User: The target is a PTS EIIA type-4 domain-containing protein.

Target sequence: MKILLISHGEFAEGLKKTAEVFFGAKNLYTANVDLETGVTGLRESLQNYIEEWSGEQIVICSDLKGGSANQAACEFINYPNVFLISGTNLAVILQLITETEIHEDKIREIIQMAKEDVVFVNDFIKQITTDSDDE

Starting minibinder: MSIQDIFLDEFAGHILKIFERIAASGKPIVQEQIDLLRTAAANILKLIRNNAEDPELYKRIKDEFDYLIEYFEEEYRRQQ

Predicted complex (target, then binder):
């Protein structure tokens, strides 16, 4: 299984570096929308990775849903070995690096767990403080 | 527990939950999963040791990681 991170700017590289340095992750790859080559350059990179990794599962993690990176990757979702996630964060990546193979139900589980990591921390802290005071 | 200790506990719990789901899956354990678990445990326990105010937090989280690492290693050996 290969994990490909795509984004505008350096977001994908930041996720890759964090997972490698802190968690010892392997098989993480990146491609980004470059100011000079734009979406065309990203599309070429996607084509090259998908051709190189024929016979392996490929999970593509993109930034904004419907953004240029995500739209470019949508061209490849008809491949049976390609799985595309939008709105990625570190919680998505940390779950993917522990998997040896992927299927649709696992993708849905990973997404659900990663959504739970996006919280308004001020509310979370208030609830903890209030519960402690009530005891 | 301080708010910092609560967040250190949450961080450790998030990683433990990922590996506990792998253990519960019944799928074969691979060496890469053990390596990831050991690396994550080492780095998280370092953060807790250096930053936690409650000394019992380090001990509890270490015991949880040690148990899970032992489970993964034992299952890996059984599969060999």
């Amino acid at each position: 299984m290969k994990i490909l991170l795509i984004s505008h700017g350096e977001f994908a590289e930041g996720l890759k570096k964090t997972a490698e340095v802190f968690f010892g992750a392997k098989n993480l790859y990146t491609a980004n929308v470059d100011l000079e080559t734009g979406v065309t350059g990203l599309r070429e990179s996607l084509q090259n990775y998908i051709e190189e990794w024929s016979g392996e599962q490929i999970v593509i993690c993109s930034d904004l849903k419907g953004g240029s990176a995500n739209q470019a990757a949508c061209e490849f979702i008809n491949y049976p070995n390609v799985f595309l996630i939008s709105g990625t964060n570190l919680a998505v990546i940390l779950q993917l690096i522990t998997e040896t193979e992927i299927h649709e139900d696992k993708i849905r589980e990973i997404i659900q767990m990663a959504k739970e990591d996006v919280v308004f921390v001020n509310d979370f802290i208030k609830q903890i403080t209030t519960d402690s005071d009530d005891e | 527990m301080s708010i910092q200790d609560i967040f250190l506990d949450e961080f450790a719990g998030h990683i433990l939950k990922i590996f506990e789901r792998i253990a519960a899956s019944g799928k074969p354990i691979v060496q890469e999963q053990i390596d990831l678990l050991r690396t994550a445990a080492a780095n998280i326990l370092k953060l807790i040791r250096n930053n936690a105010e409650d000394p019992e937090l380090y001990k509890r989280i270490k015991d949880e990681f040690d148990y899970l690492i032992e489970y993964f290693e034992e299952e890996y050996r059984r599969q060999q």

All structures and binding outcomes here are computed, not measured.

In the first trial, does the binder attach better with tryptophan in place of its Asn43?

Expert: No, it is predicted to attach far less well. Asn43, in the binder's second helix, rests against the target's Phe22 and hydrogen-bonds to its backbone. With tryptophan, the binder cannot be placed reliably on the target. Plausibly the bulky ring cannot reproduce the small amide's fit. The starting design remains the incumbent.

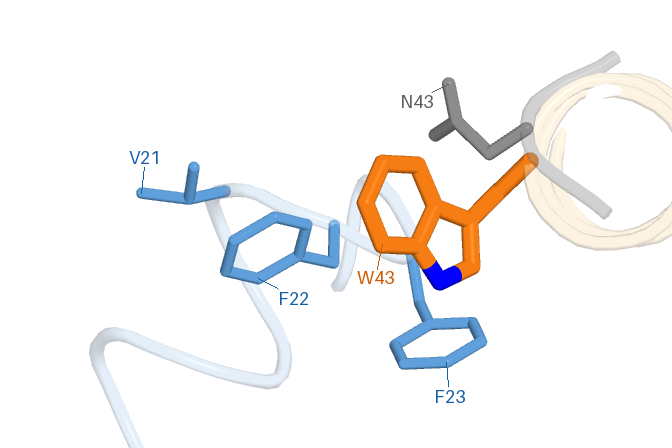
Tryptophan (orange) in place of binder Asn43 (gray), with target Val21, Phe22 and Phe23 (blue). These views use one predicted model apiece and draw its polar contacts as dashes; only those that persist from model to model count as bonds in the text.

User: Would asparagine in place of Arg21, with lysine in place of Ala40, be a step backward for this binder?

Expert: Yes, predicted binding worsens sharply, so both are dropped. Arg21, in the first helix, lies against target Met113, and Ala40, in the second, against target Phe23. The variant has no dependable bound structure. A long, charged lysine may suit that aromatic neighbor poorly, but either substitution could be responsible.

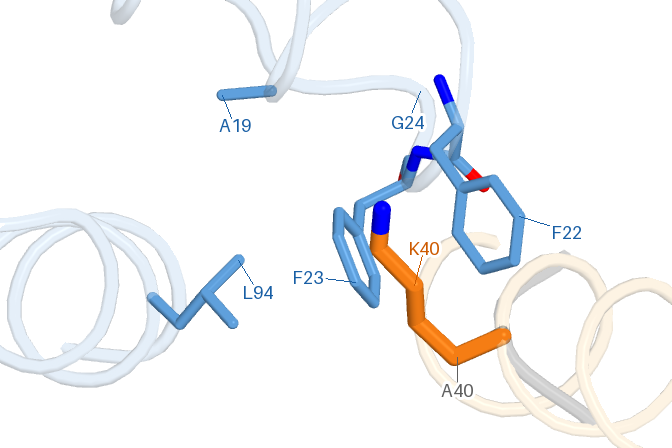
Lysine in place of binder Ala40, overlaid on the earlier design's pose, with target Ala19, Phe22, Phe23, Gly24 and Leu94.

User: Does alanine in place of the binder's Ile3, with histidine in place of Asn43, improve recognition of the target?

Expert: No, predicted recognition worsens, and the incumbent stays. Ile3, early in the first helix, meets target Ile125. Shortening it may cost nonpolar contact, while histidine may disturb the hydrogen bond to target Phe22. The variant's placement is too uncertain to confirm either idea.

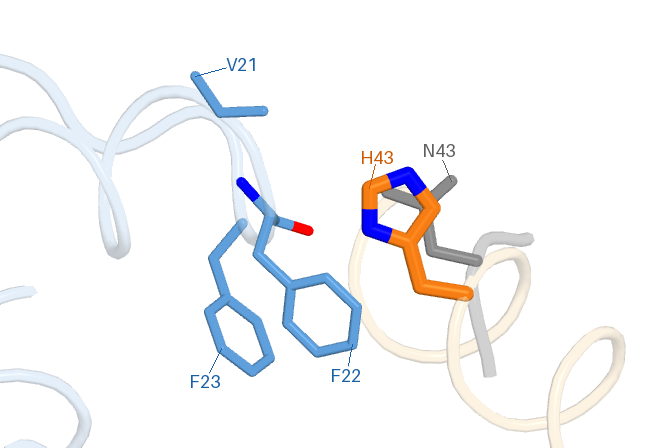
Histidine in place of binder Asn43, with target Val21, Phe22 and Phe23.

User: Does the binder attach better with phenylalanine in place of His14?

Expert: Yes, it is predicted to attach far better. His14, in the first helix, touches only target Asp117. Phenylalanine keeps that contact and also reaches target Ala91 and Met113, while binder Arg21 gains contact with target Glu109. The larger, nonpolar ring probably fills a mostly hydrophobic patch more completely. This variant becomes the incumbent.

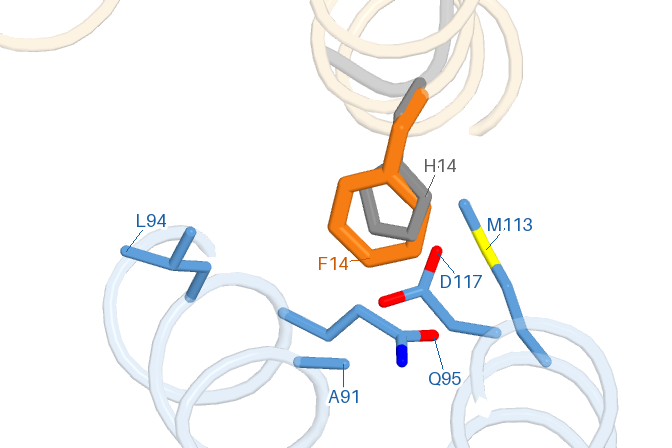
Phenylalanine in place of binder His14, with target Ala91, Leu94, Gln95, Met113 and Asp117.

User: Would leucine in place of Phe7, with glycine in place of Ala40, set the binder back?

Expert: No, it is a predicted step forward, and both are kept. In the first helix, leucine retains phenylalanine's contacts with target Phe124 and Ile125 but loses Val121. Glycine only grazes target Phe23, which binder Leu36 now meets. Removing alanine's methyl group may let the second helix settle differently, though this trial cannot divide the credit.

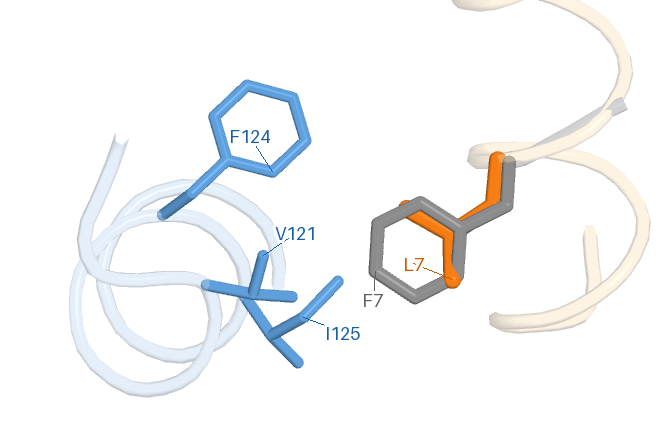
Leucine in place of binder Phe7, with target Val121, Phe124 and Ile125.

User: Does proline in place of the binder's Ile3, with arginine in place of Lys17, improve recognition?

Expert: No, predicted recognition is essentially unaffected. Proline touches target Ile125 as isoleucine does. Arginine, further along the first helix, stays against target Met113 but lacks lysine's salt bridge to target Glu116. Binder Ile6, Leu7 and Ile18 pick up nonpolar contacts, so gains and losses may cancel. Neither substitution is kept from this trial.

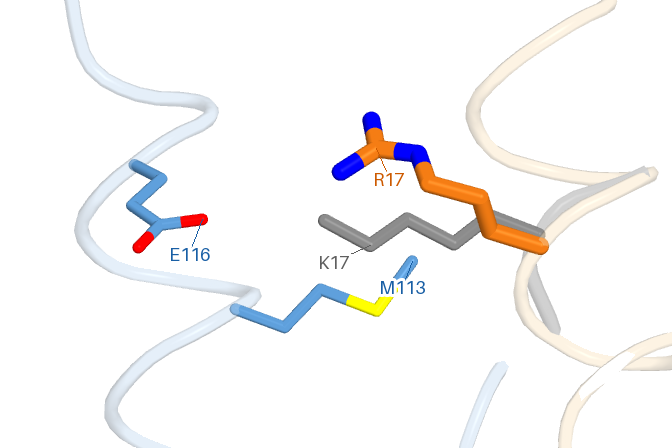
Arginine in place of binder Lys17, with target Met113 and Glu116.

User: With arginine in place of Lys27, does the binder hold the target better?

Expert: No, it is expected to hold about as before. From a binder loop, either side chain forms a salt bridge with target Glu101, which suggests that the two positive groups serve equally well. The incumbent keeps lysine.

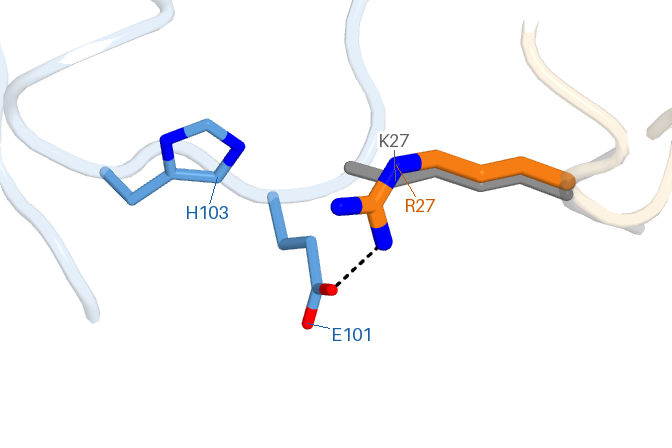
Arginine in place of binder Lys27, with target Glu101 and His103.

User: Would tyrosine in place of Leu36, with glutamine in place of Asn43, be a step backward for the binder?

Expert: Yes, computed binding worsens, and both are discarded. Leu36, in the second helix, nestles against target Phe23, Ile97 and Thr98. Tyrosine keeps only Ile97 of these and adds target Ala25. Glutamine touches target Phe22 without the backbone hydrogen bond, perhaps because its extra carbon misplaces the amide. Either change could account for the decline.

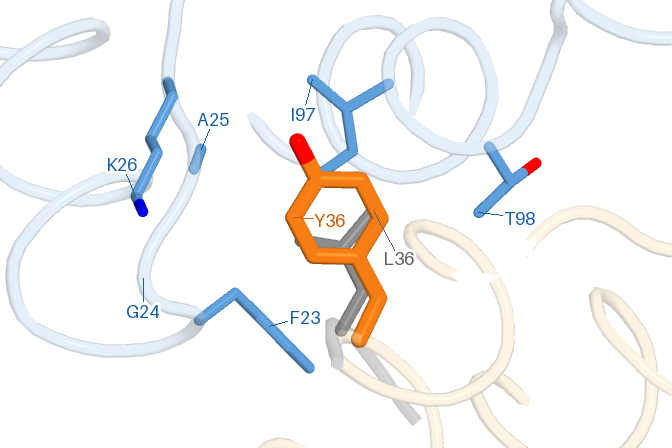
Tyrosine in place of binder Leu36, with target residues including Phe23, Ala25, Ile97 and Thr98.

User: Does serine in place of the binder's Asp5 confer better recognition?

Expert: No, modelled recognition stays about the same. Neither residue makes lasting contact with the target from this first-helix position, so its charge probably matters little to the interface. Aspartate stays.

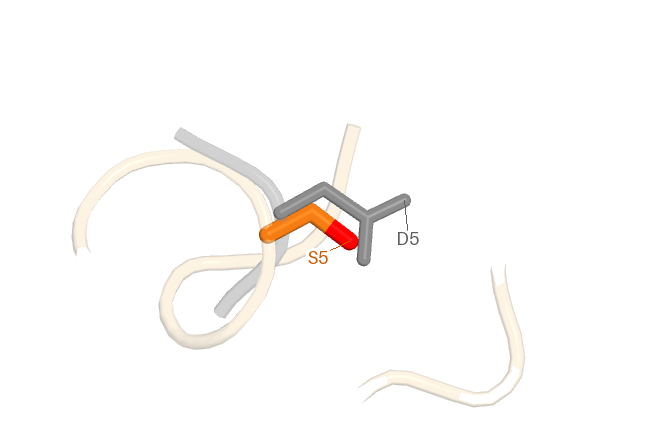
Serine in place of binder Asp5, with no target residue near enough to draw.

User: Does the binder attach better with leucine in place of Phe19?

Expert: No, it is predicted to attach less well. Phe19 extends from the first helix to target Thr98, whereas leucine finds no consistent partner on the target, presumably for lack of reach. A new contact between binder Ile18 and target Met113 apparently does not compensate. Phenylalanine is retained.

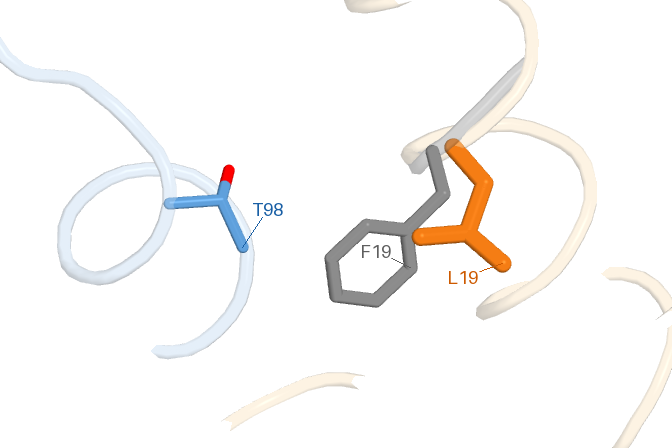
Leucine in place of binder Phe19, with target Thr98.

User: Would proline in place of Ile3, with valine in place of Ile44, cost the binder ground?

Expert: No, predicted binding moves forward, and both join the incumbent. Proline, often tolerated at the start of a helix, preserves the contact with target Ile125. In the second helix, valine brushes target Phe22, where isoleucine has no stable contact.

Nearby, binder Ile15 switches from target Phe23 to Phe22, binder Phe19 gains target Phe23, and binder Leu7 gains target Val121. Binder Lys17 loses its salt bridge, and Leu36 its contact with target Ile97. This repacking may underlie the gain. Proline's earlier neutral showing hints at a role for valine, but neither is tested alone.

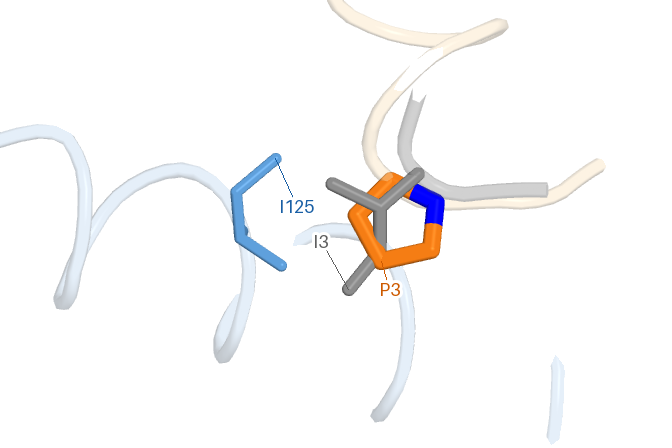
Proline in place of binder Ile3, with target Ile125.

User: Does methionine in place of the binder's Thr39, with aspartate in place of Asn43, improve recognition?

Expert: No, predicted recognition is much worse, so neither is kept. In the second helix, methionine retains threonine's contact with target Phe23 and adds Gly24. Aspartate hardly reaches target Phe22 and loses the hydrogen bond, possibly because a carboxylate cannot donate one as asparagine's amide can. Binder Phe14, Ile15 and Phe19 also lose contacts. Aspartate is the likelier cause, though it is not isolated.

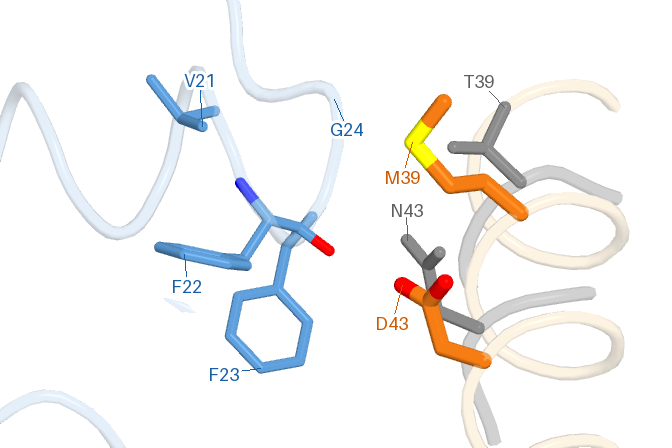
Methionine and aspartate in place of binder Thr39 and Asn43, with target Val21, Phe22, Phe23 and Gly24.

User: Does the binder attach better with phenylalanine back in place of Leu7?

Expert: No, it is expected to attach less well, so leucine stays. Both residues meet target Val121, Phe124 and Ile125, and binder Ile15 even regains target Phe23, so the contacts do not explain the decline. This lone substitution does show that the predictions prefer leucine here in the incumbent.

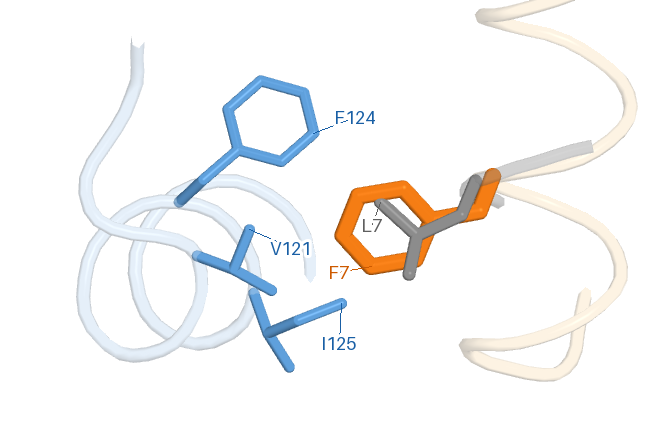
Phenylalanine in place of binder Leu7, with target Val121, Phe124 and Ile125.

User: Would tyrosine in place of Phe14, with glutamate in place of Val44, be a step backward for the binder?

Expert: Yes, modelled binding worsens greatly, and the incumbent stands. Phe14 by now touches target Leu94 as well as Ala91, Met113 and Asp117. Tyrosine loses Leu94 but hydrogen-bonds to target Gln95 and the backbone of Ala91. Glutamate, like valine, only skims target Phe22, while binder Ile15 and Phe19 lose target Phe22 and Phe23, respectively. Either the hydroxyl or the charge may be costly in nonpolar surroundings, despite the new hydrogen bonds.

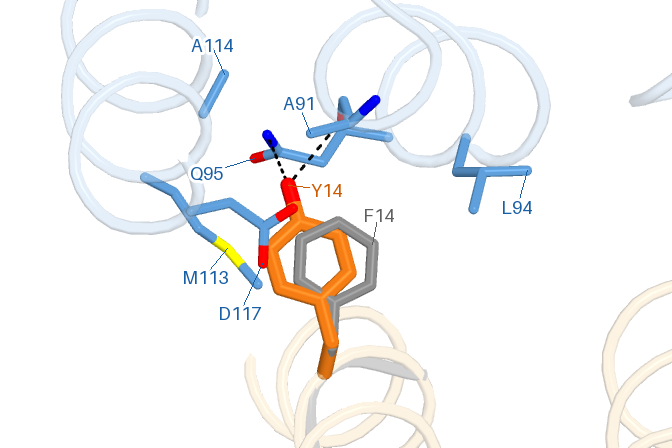
Tyrosine in place of binder Phe14, with target residues including Ala91, Leu94, Gln95, Met113 and Asp117.

User: Does tryptophan in place of the binder's Arg21, with methionine in place of Gln33, confer improved recognition?

Expert: No, computed recognition falls steeply, and both are dropped. Arg21 forms a salt bridge with target Glu109, which tryptophan trades for contact with target Met113. Gln33, in the second helix, hydrogen-bonds to the backbone of target Thr98, whereas methionine merely grazes Thr98 and Thr100. Binder Lys27 also shifts its salt bridge from target Glu101 to Glu99. Losing the polar links at binder positions 21 and 33 probably hurts, in unknown shares.

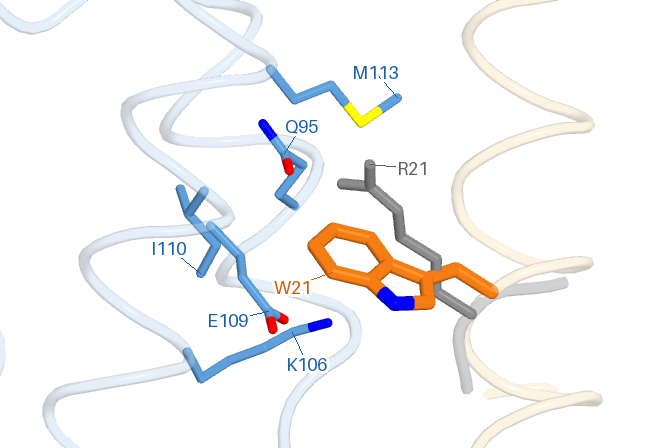
Tryptophan in place of binder Arg21, with target Gln95, Lys106, Glu109, Ile110 and Met113.

User: With valine in place of Phe14, does the binder attach better?

Expert: No, it is predicted to attach far less well, so phenylalanine stays. Valine loses target Ala91 and Leu94 and scarcely reaches Met113 and Asp117. Packing around target Phe22 and Phe23 shifts too. Nonpolar character alone seems insufficient here without the ring's size and reach.

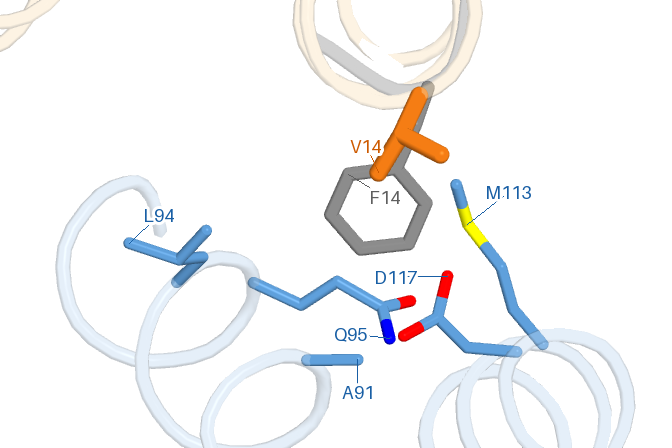
Valine in place of binder Phe14, with target Ala91, Leu94, Gln95, Met113 and Asp117.

User: Which design is best overall, and what does this target want from a binder?

Expert: The best is the incumbent: MSPQDILLDEFAGFILKIFERIAASGKPIVQEQIDLLRTGAANVLKLIRNNAEDPELYKRIKDEFDYLIEYFEEEYRRQQ

It carries Pro3, Leu7, Phe14, Gly40 and Val44, and is predicted to bind far better than the starting design, with a confidently modelled interface.

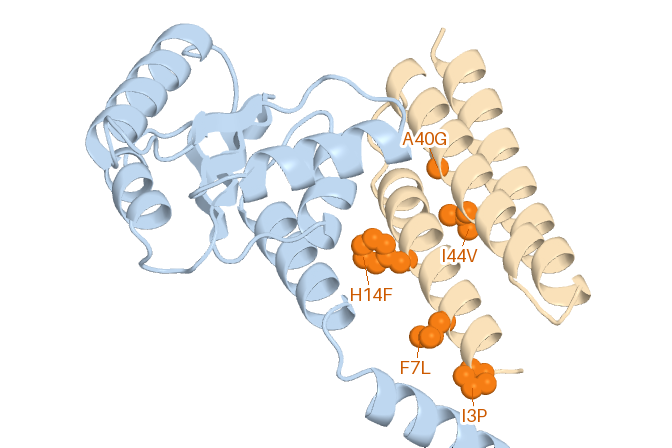
The final complex, with the target pale blue, the binder pale orange and side chains that differ from the start as orange spheres.

The predictions favor a closely fitted nonpolar face. On the binder's first helix, that means phenylalanine at 14 against target Ala91, Leu94 and Met113, phenylalanine at 19 against target Phe23 and Thr98, and leucine at 7 against target Val121, Phe124 and Ile125. Binder Pro3, Gly40 and Val44 are supported only as parts of pairs.

They also favor specific polar links, most clearly binder Asn43 to the backbone of target Phe22. Paired substitutions suggest keeping binder Arg21 for target Glu109, binder Gln33 for the backbone of target Thr98, and binder Leu36 beside target Phe23. Lysine and arginine serve alike opposite target Glu101.

The predictions argue against shrinking binder Phe14 or Phe19, restoring phenylalanine at 7, or replacing Asn43. More tentatively, they disfavor charged side chains beside target Phe22 and Phe23.